The starting design is an antibody Fv directed at an ArsR/SmtB family transcription factor from Corynebacterium, whose sequence here may represent a single domain. Every structure and binding effect described is a computed prediction, and none has been measured.

Target sequence: MRWNILRLCASRSRTQTELRATLGVSSSVLCRHIHILKRAGLVESTRWGRTRKVSTTPSAREMLERSLPLHDAHRT

Starting design: VH: EVQLVESGAEVKKPGSSVKVSCKASGGSFKEYYMTWVRQAPGQGLEWVGGFSPVLETANYAQKFQGRVTITADESTSTAYMELTSLTSEDTAVYYCARVDFEDGKLKDPWGQGTLVTVSS VL: DIQLTQSPSSLSASVGDRVTITCQASQDIGYDLNWYQQKPGKAPNLLIYDADILATGVPSRFRGSGSGTDFTFTISSLQPEDIATYYCQQVHSIPQTFGQGTRLEIK

Predicted structure:
């Protein structure tokens, strides 16, 4: 889940609506993963109308450039 | 423009299975969530399930759990919905739909629908 | 599962009228509501997502509003081509669900 969110947001910023719809998950599941990524300093969100636009941070982009994946097992 | 083309109408006997295909013309298949929605004659819309290519996972409505399988073949840009143990209550038009975003706006193409008739 | 209840189930209106349809969710779904138009023999067509955002190519006479549990769909000036059945859909939770539909006819 979280690795896929990072890859999607690295190509371009995406709204939480787009991420939820693209991943086919509930809003609560998406919000939980976004919250975890925000606390890890890997994504940030900004207001975009009534939703939020999610983008990768410099730290996350550097990590992705090194081809070092974030595995769910690392987080659990 | 992405177009979704579904397989042709089918007439089935109770207890049999049906597999409906949904082929996407153009665009990448890999990012877009695919859903299946059915509509019995004269009735409303009912969500059957969906498949996330990104997560490689499917979700199903509870009433179909154990009878439906939704899959995708990336190499042919084709999604499939298989429904087993058919009864007359499964007679419906089965639609596929895809969740596309273009310039940050949702674009939600639907297939033309596949009529599945279950009769003895 | 989240139940969506549309009101009214059917209505008749004249060309140029303002038409209002409501959708009530059985629990808070935030803004995660879509509106669809379906003409006889055709697939549904997305009009509105996120409660109030028009889909690409949808005329501005269509409008959505609301959040939480209470949602409204409005046609500001009814046109002859708007004869259809209209559905709300929640995408907040799995399984996704639809309202029962509202059939709109022209007088």
């Amino acid at each position: 889940m979280r690795w896929n969110i990072l890859r999607l947001c690295a190509s371009r910023s995406r709204t939480q609506t787009e991420l939820r719809a693209t991943l086919g998950v509930s809003s609560s599941v998406l919000c939980r993963h976004i919250h975890i990524l925000k606390r890890a300093g890997l994504v940030e969100s900004t207001r975009w109308g009534r939703t939020r636009k999610v983008s990768t941070t410099p730290s996350a982009r550097e990590m992705l450039e090194r081809s070092l994946p974030l595995h769910d097992a690392h987080r659990t | 423009e992405v177009q979704l083309v579904e397989s042709g109408a089918e007439v089935k006997k109770p207890g049999s299975s049906v597999k409906v295909s949904c082929k996407a013309s153009g665009g990448s298949f890999k990012e877009y969530y695919m859903t299946w929605v059915r509509q019995a004659p004269g009735q409303g819309l009912e969500w059957v399930g969906g498949f996330s290519p990104v997560l490689e996972t499917a979700n199903y409505a509870q009433k179909f759990q154990g009878r439906v399988t939704i899959t995708a073949d990336e190499s042919t840009s084709t999604a499939y919905m298989e429904l087993t143990s058919l009864t007359s209550e499964d007679t419906a038009v089965y639609y596929c739909a895809r969740v596309d975003f273009e310039d940050g706006k949702l674009k939600d193409p639907w297939g033309q629908g596949t009529l599945v008739t279950v009769s003895s | 599962d989240i139940q969506l209840t549309q009101s009214p189930s059917s209505l008749s209106a004249s060309v140029g009228d303002r038409v209002t349809i409501t959708c009530q969710a059985s629990q808070d779904i935030g803004y995660d509501l879509n509106w669809y138009q379906q003409k006889p023999g055709k697939a549904p067509n997305l009009l509105i997502y996120d409660a109030d955002i028009l889909a690409t190519g949808v005329p501005s006479r269509f409008r959505g509003s609301g959040s939480g549990t209470d949602f409204t769909f409005t046609i500001s000036s009814l046109q002859p081509e708007d004869i259809a059945t209209y559905y709300c859909q929640q995408v907040h939770s799995i399984p996704q669900t639809f309202g029962q539909g509202t059939r709109l006819e022209i007088k």

HC and LC mark residues of the heavy and light chains, numbered sequentially along each chain rather than by an antibody scheme.

The Fv sits over the target helix spanning T17 to L23 and the loop that follows it. HC V99 and F101 rest on that helix, HC Y33 covers target T22 and G24, and HC S52 hydrogen-bonds to the backbone of target L23. HC V54 and L55 lie on a patch formed by target M1, N4 and L23, while HC E31 pairs with target R14.

The light chain's contacts are more polar. LC D32 and D52 form salt bridges with target R20 and R50 respectively, LC Y31 leans on target R50, and LC D50 hydrogen-bonds to target T17. The backbones of LC V91 and H92 bond to target R20 and S27 respectively.

## Variant 1: HC Y33→L, LC H92→Q

Together, HC Y33→L and LC H92→Q are expected to reduce affinity sharply relative to the starting design, which is the running best. The original rings lie against the target, HC Y33 on T22 and G24 and LC H92 on S27. The variant has no reliable modelled pose, so its contacts are unknown and neither substitution can be singled out.

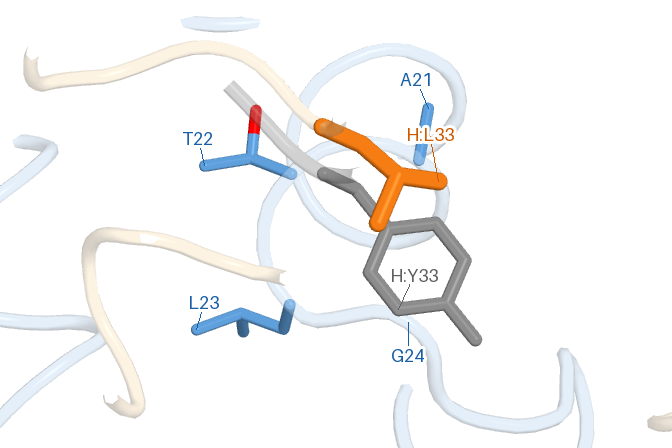
HC Y33→L near target T22 and G24, with the old side chain in gray, the new one in orange and target residues in blue. Here and below, any dashes link polar atoms that lie close in one sampled model; a bond that most other predictions lack is treated as absent in the text.

## Variant 2: HC Y33→N, HC V54→L

Pairing HC Y33→N with HC V54→L is computed to be strongly unfavorable. Asparagine replaces a broad ring with a small amide, and leucine moves the branch point of the side chain that touches target N4 and L23. Again the binding geometry is uncertain, but the shared loss of HC Y33 makes that ring a suspect.

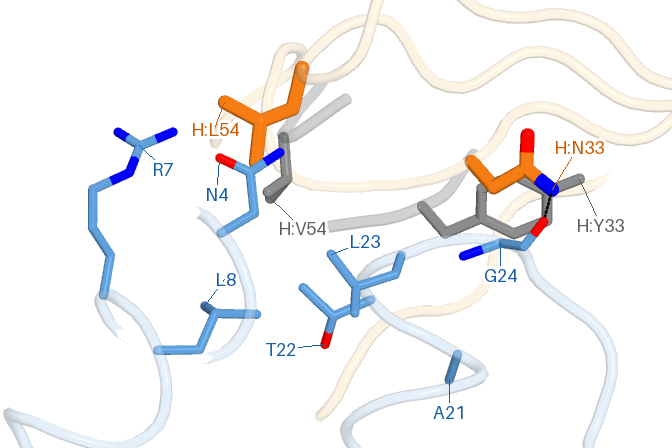
HC V54→L and HC Y33→N beside target N4, L8, T22, L23 and G24.

## Variant 3: HC S52→W, HC F101→Q

A large drop in affinity is expected from HC S52→W with HC F101→Q. The serine lies close enough to bond with the backbone of target L23, where tryptophan may not fit. Glutamine gives up the ring that covers target T17, E18 and A21. Without a trustworthy pose, both explanations remain conjecture.

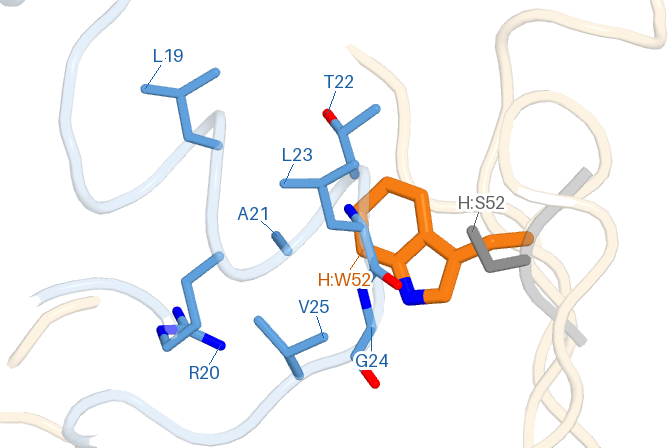
HC S52→W near target T22, L23 and G24, with the variant overlaid on the earlier design's pose.

## Variant 4: HC Y33→L, LC D52→W

HC Y33→L, this time with LC D52→W, is computed to be highly unfavorable. No dependable arrangement of the complex emerges. Besides removing the HC ring over target T22 and G24, the pair takes away the negative charge that LC D52 offers target R50.

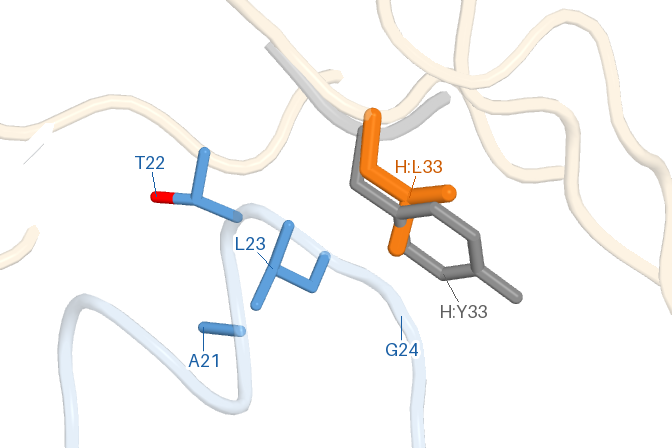
HC Y33→L by target T22 and G24, with the variant superimposed on the earlier design's pose.

## Variant 5: HC V54→I, LC S93→D

The combination of HC V54→I and LC S93→D is expected to enhance affinity. Isoleucine keeps valine's branching and its contacts with target N4 and L23, and with one more carbon it also reaches target L8. LC 93 only grazes target S26, whether serine or aspartate. Nearby, HC L55 loses touch with target N4, and the LC D50 backbone gains a hydrogen bond to target R50.

Fuller hydrophobic packing is a plausible explanation, though the two substitutions are not tested separately. Both are carried forward in the new running best.

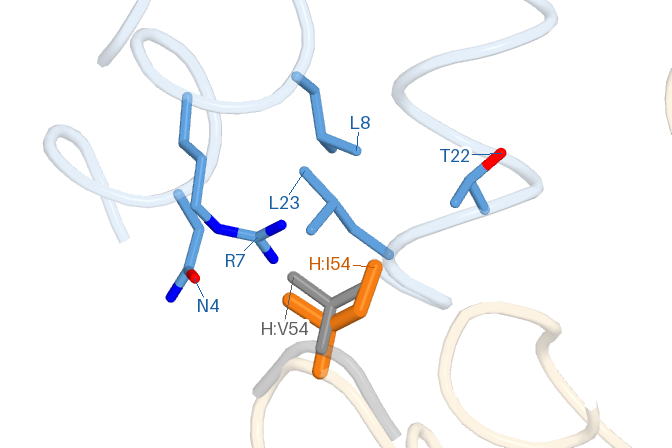
HC V54→I among target N4, L8 and L23.

## Variant 6: LC D50→T, LC V91→D

Introducing LC D50→T and LC V91→D is computed to be unfavorable. LC D91 keeps its backbone bond to target R20 and adds a salt bridge there. However, LC T50 only brushes target T17 and R50, both of which the aspartate hydrogen-bonded, and LC D32 loses its bond to target S27. The added ion pair apparently fails to repay these losses.

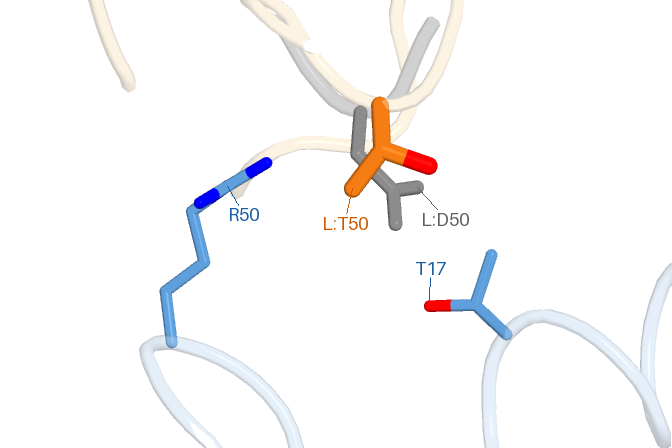
LC D50→T next to target T17 and R50.

## Variant 7: HC V99→I, LC Y31→D

Affinity is expected to fall with HC V99→I and LC Y31→D. Isoleucine touches target A21 just as valine does, without finding another partner. LC D31 makes no lasting contact, whereas the tyrosine lies against target R50. An acid might seem a natural match for arginine, but here it probably cannot reach as the ring does.

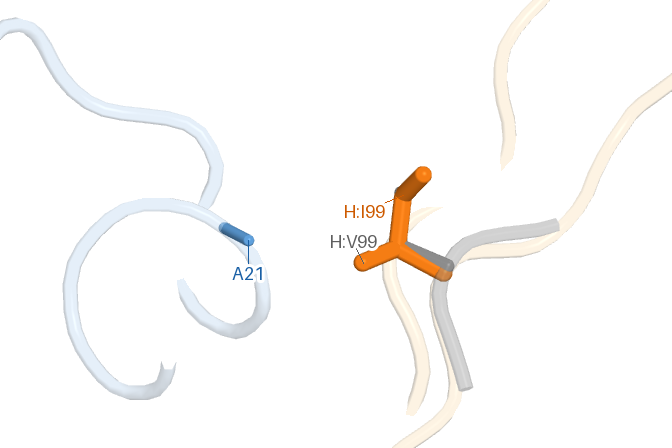
HC V99→I facing target A21.

## Variant 8: HC Y33→N, LC D52→W

Combining HC Y33→N with LC D52→W is expected to reduce affinity greatly. HC N33 still touches target G24 and adds a hydrogen bond to the backbone of target A21. LC W52 rests against target R50 but cannot form the salt bridge.

The light chain picks up contacts with target T17, S27 and S28, while HC I54 leaves target L8 and L23 and HC F101 leaves target A21. This suggests a shifted fit that sacrifices hydrophobic packing.

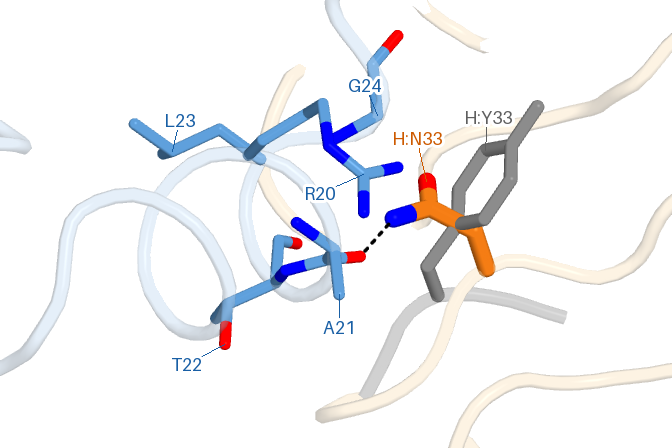
HC Y33→N alongside target A21, T22 and G24.

## Variant 9: HC L55→Y, LC D52→N

HC L55→Y together with LC D52→N is computed to be unfavorable. Tyrosine keeps the contacts with target M1 and L23 and adds a hydrogen bond to target N4, and HC E31 gains contacts with target L8 and R14. Yet HC S52 loses its bond to target L23, and HC I54 loses target L8, perhaps because the ring displaces their loop. LC N52 also trades the salt bridge with target R50 for a neutral hydrogen bond.

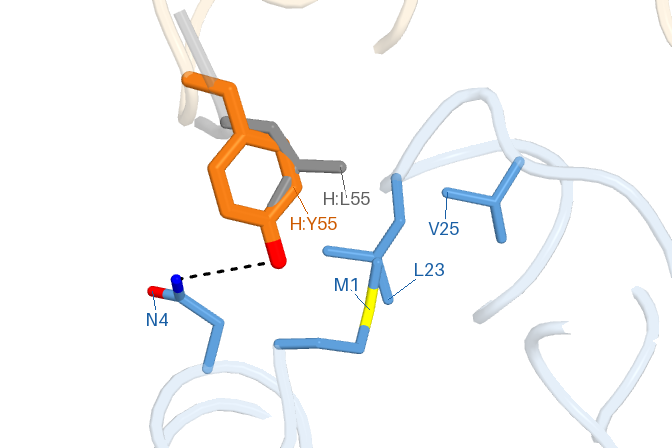
HC L55→Y near target M1, N4 and L23.

## Variant 10: HC Y33→F, HC V99→P

With HC Y33→F and HC V99→P, expected affinity is essentially unchanged, and the running best stands. Phenylalanine stays on target G24 and gains a backbone hydrogen bond with target T22, while proline preserves the contact with target A21. Since every variant with leucine or asparagine at HC 33 fares much worse, the ring seems to matter more than its hydroxyl.

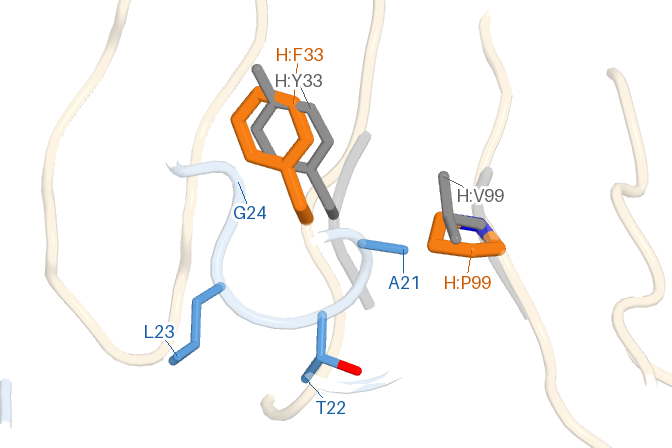
HC Y33→F and HC V99→P beside target A21, T22 and G24.

## Variant 11: LC D50→R, LC H92→N

The pair LC D50→R and LC H92→N is computed to be about neutral and is not adopted. Despite the charge reversal, the new LC arginine still packs against and hydrogen-bonds to target T17, and it bonds to the backbone of target R50. Holding T17 may therefore count for more than charge at this position. LC N92 loses histidine's packing on target S27 but keeps the backbone bond, which needs no particular side chain.

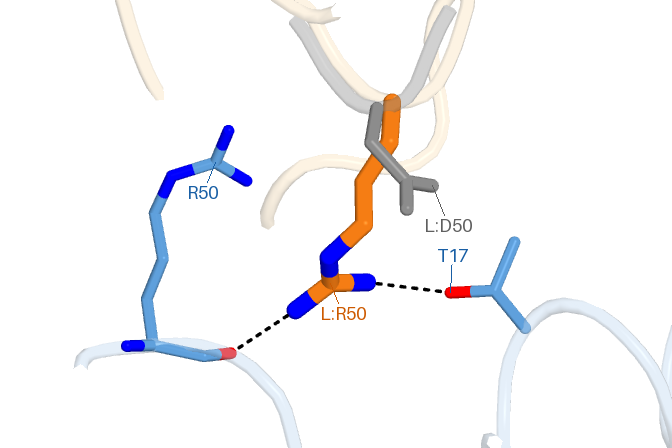
LC D50→R with target T17 and R50.

## Variant 12: HC S52→F, LC Y31→D

HC S52→F plus LC Y31→D is expected to reduce affinity severely. The complex cannot be placed with confidence. As with tryptophan, a bulky ring replaces the serine hydroxyl beside the backbone of target L23, which suggests crowding. The LC tyrosine that meets target R50 is also gone and may share the cost.

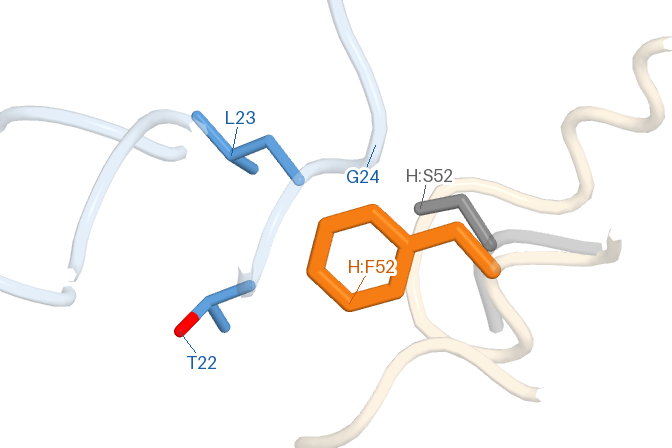
HC S52→F by target T22, L23 and G24, with the variant laid over the earlier design's pose.

## Variant 13: HC L55→W, LC D50→G

Substituting HC L55→W and LC D50→G is computed to be very unfavorable. The pose is too uncertain to read contacts from. Tryptophan may be too large for leucine's place against target M1 and L23, and glycine has no side chain with which to hold target T17.

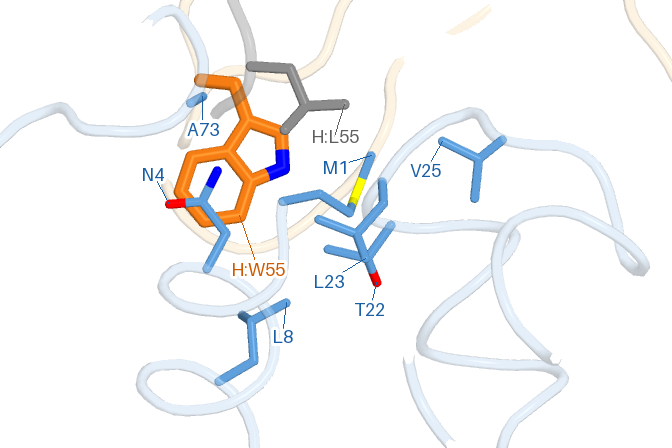
HC L55→W near target M1, N4, L23 and V25.

## Variant 14: LC I53→T, LC Q96→R

LC I53→T with LC Q96→R is computed to be favorable. LC Q96 has no stable contact, but the longer arginine hydrogen-bonds to the backbones of target R20 and V25. Carbonyls near the end of a helix make good acceptors, which may outweigh the nearby positive charge of target R20. LC T53 merely gives up a glancing contact with target R50.

Smaller shifts run both ways: HC Y33 gains a backbone bond to target T22, for example, and LC D50 loses its bond to target R50. The arginine is the likelier contributor, though it is not tested alone. Both substitutions join the running best.

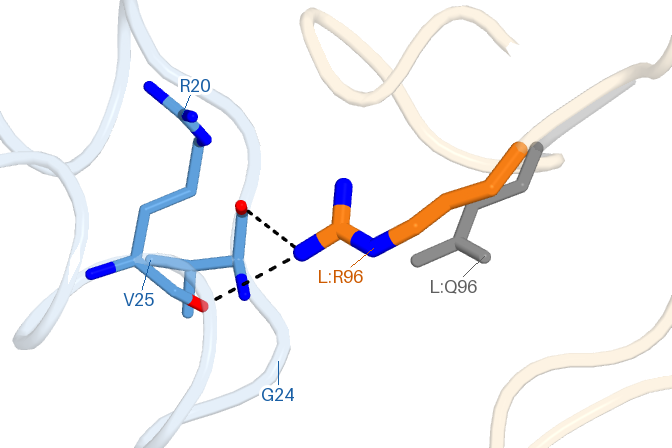
LC Q96→R among target R20, G24 and V25.

## Variant 15: HC D103→G, LC Y31→D

A steep loss of affinity is expected for HC D103→G with LC Y31→D. HC D103 only skims target R12, and glycine loses even that, possibly loosening CDR-H3 as well. LC D31 again fails to engage target R50, and LC R96 loses its bond to the backbone of target R20. Every variant carrying LC Y31→D falls behind, which points to a role for the tyrosine, although another substitution always accompanies it.

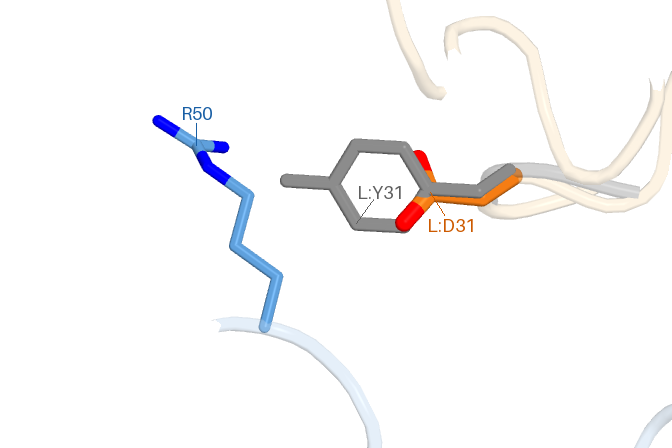
LC Y31→D next to target R50.

## Variant 16: HC I54→D, HC F101→W

Making HC I54→D and HC F101→W is expected to reduce affinity. Tryptophan keeps phenylalanine's contact with target E18 and its backbone bond to target R12, and extends over target T17 and A21. Aspartate forms a salt bridge with target R7 but abandons target N4, L8 and L23. Uncovering this largely hydrophobic patch probably costs more than the new contacts return.

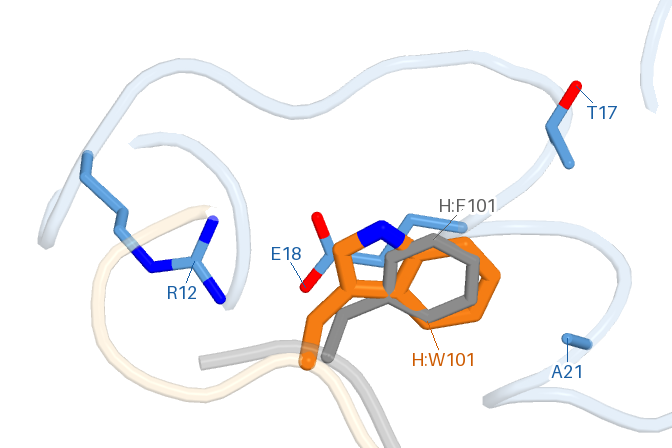
HC F101→W against target R12, T17, E18 and A21.

## Variant 17: HC M34→D, HC D100→L

HC M34→D and HC D100→L are together expected to enhance affinity, and both pass into the running best. Neither original residue holds the target, and of the replacements only HC L100 comes close, brushing target T22. HC Y33 exchanges its backbone bond to target T22 for packing, as HC Y32 loses that contact. HC E31 gains target L8 but approaches the like-charged target E18.

These contacts do not clearly explain the gain, which may be indirect. HC 34 usually points into the antibody core, so an aspartate there deserves a check on folding.

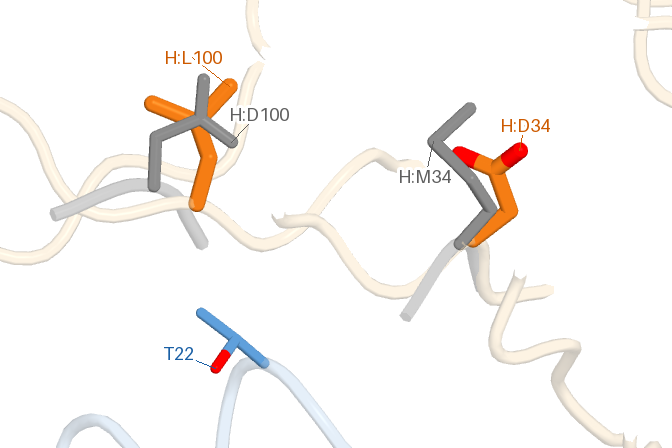
HC D100→L and HC M34→D, shown with target T22.

## Variant 18: HC L55→Y, LC V91→Y

The double substitution HC L55→Y and LC V91→Y is computed to be markedly unfavorable. HC Y55 keeps target M1 but swaps target N4 and L23 for V25. LC Y91 reaches target T17 and loses the backbone bond to target R20. Although HC S52 gains contacts with target T22 and L23, HC I54 leaves target N4 and L23, and HC V99 leaves target A21. The two rings seem to push the interface out of register.

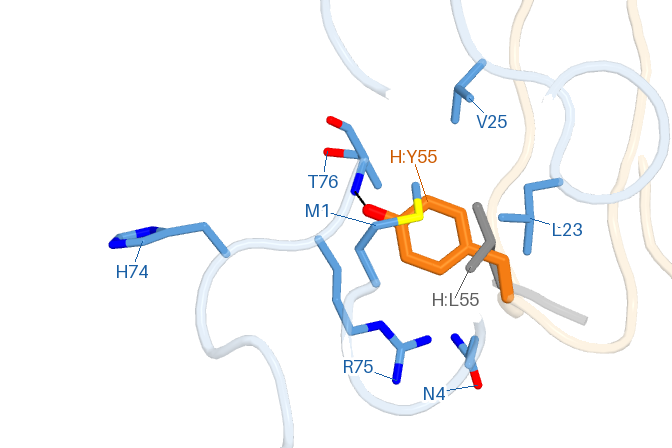
HC L55→Y beside target M1, N4, L23 and V25.

## The resulting design

The best design overall is variant 17, which carries HC M34→D, V54→I and D100→L with LC I53→T, S93→D and Q96→R. Its modelled interface is confident, and it is expected to have much higher affinity than the starting design.

Final design: VH: EVQLVESGAEVKKPGSSVKVSCKASGGSFKEYYDTWVRQAPGQGLEWVGGFSPILETANYAQKFQGRVTITADESTSTAYMELTSLTSEDTAVYYCARVLFEDGKLKDPWGQGTLVTVSS VL: DIQLTQSPSSLSASVGDRVTITCQASQDIGYDLNWYQQKPGKAPNLLIYDADTLATGVPSRFRGSGSGTDFTFTISSLQPEDIATYYCQQVHDIPRTFGQGTRLEIK

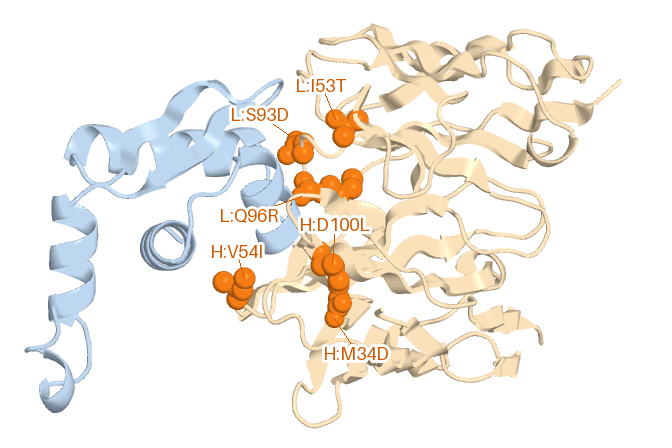
The whole final complex, with the target in pale blue, the binder in pale orange and side chains that differ from the start as orange spheres.

## What the predictions favor

Because substitutions come in pairs, each positional preference is an inference. On the heavy chain, the predictions favor branched aliphatic residues over target M1, N4, L8 and L23: isoleucine at HC 54 and leucine at HC 55. They also favor an aromatic ring at HC 33 over target T22 and G24, and a small residue at HC 52. A compact nonpolar HC 99 and an aromatic HC 101 cover target A21, T17 and E18, with HC E31 pairing with target R14.

On the light chain, target R20 is held by LC D32, LC D50 and the backbone of LC V91, and target R50 by LC Y31 and D52. LC 50 appears to need a side chain that hydrogen-bonds to target T17, while LC 92 binds target S27 through its backbone. Arginine at LC 96 suits the backbone of target R20 and V25.

The predictions argue against large rings at HC 52, HC 55 and LC 91, against losing the rings at HC 33 and LC 31, and against removing the charge at LC 52. They also discourage adding a salt bridge at the expense of existing packing or hydrogen bonds.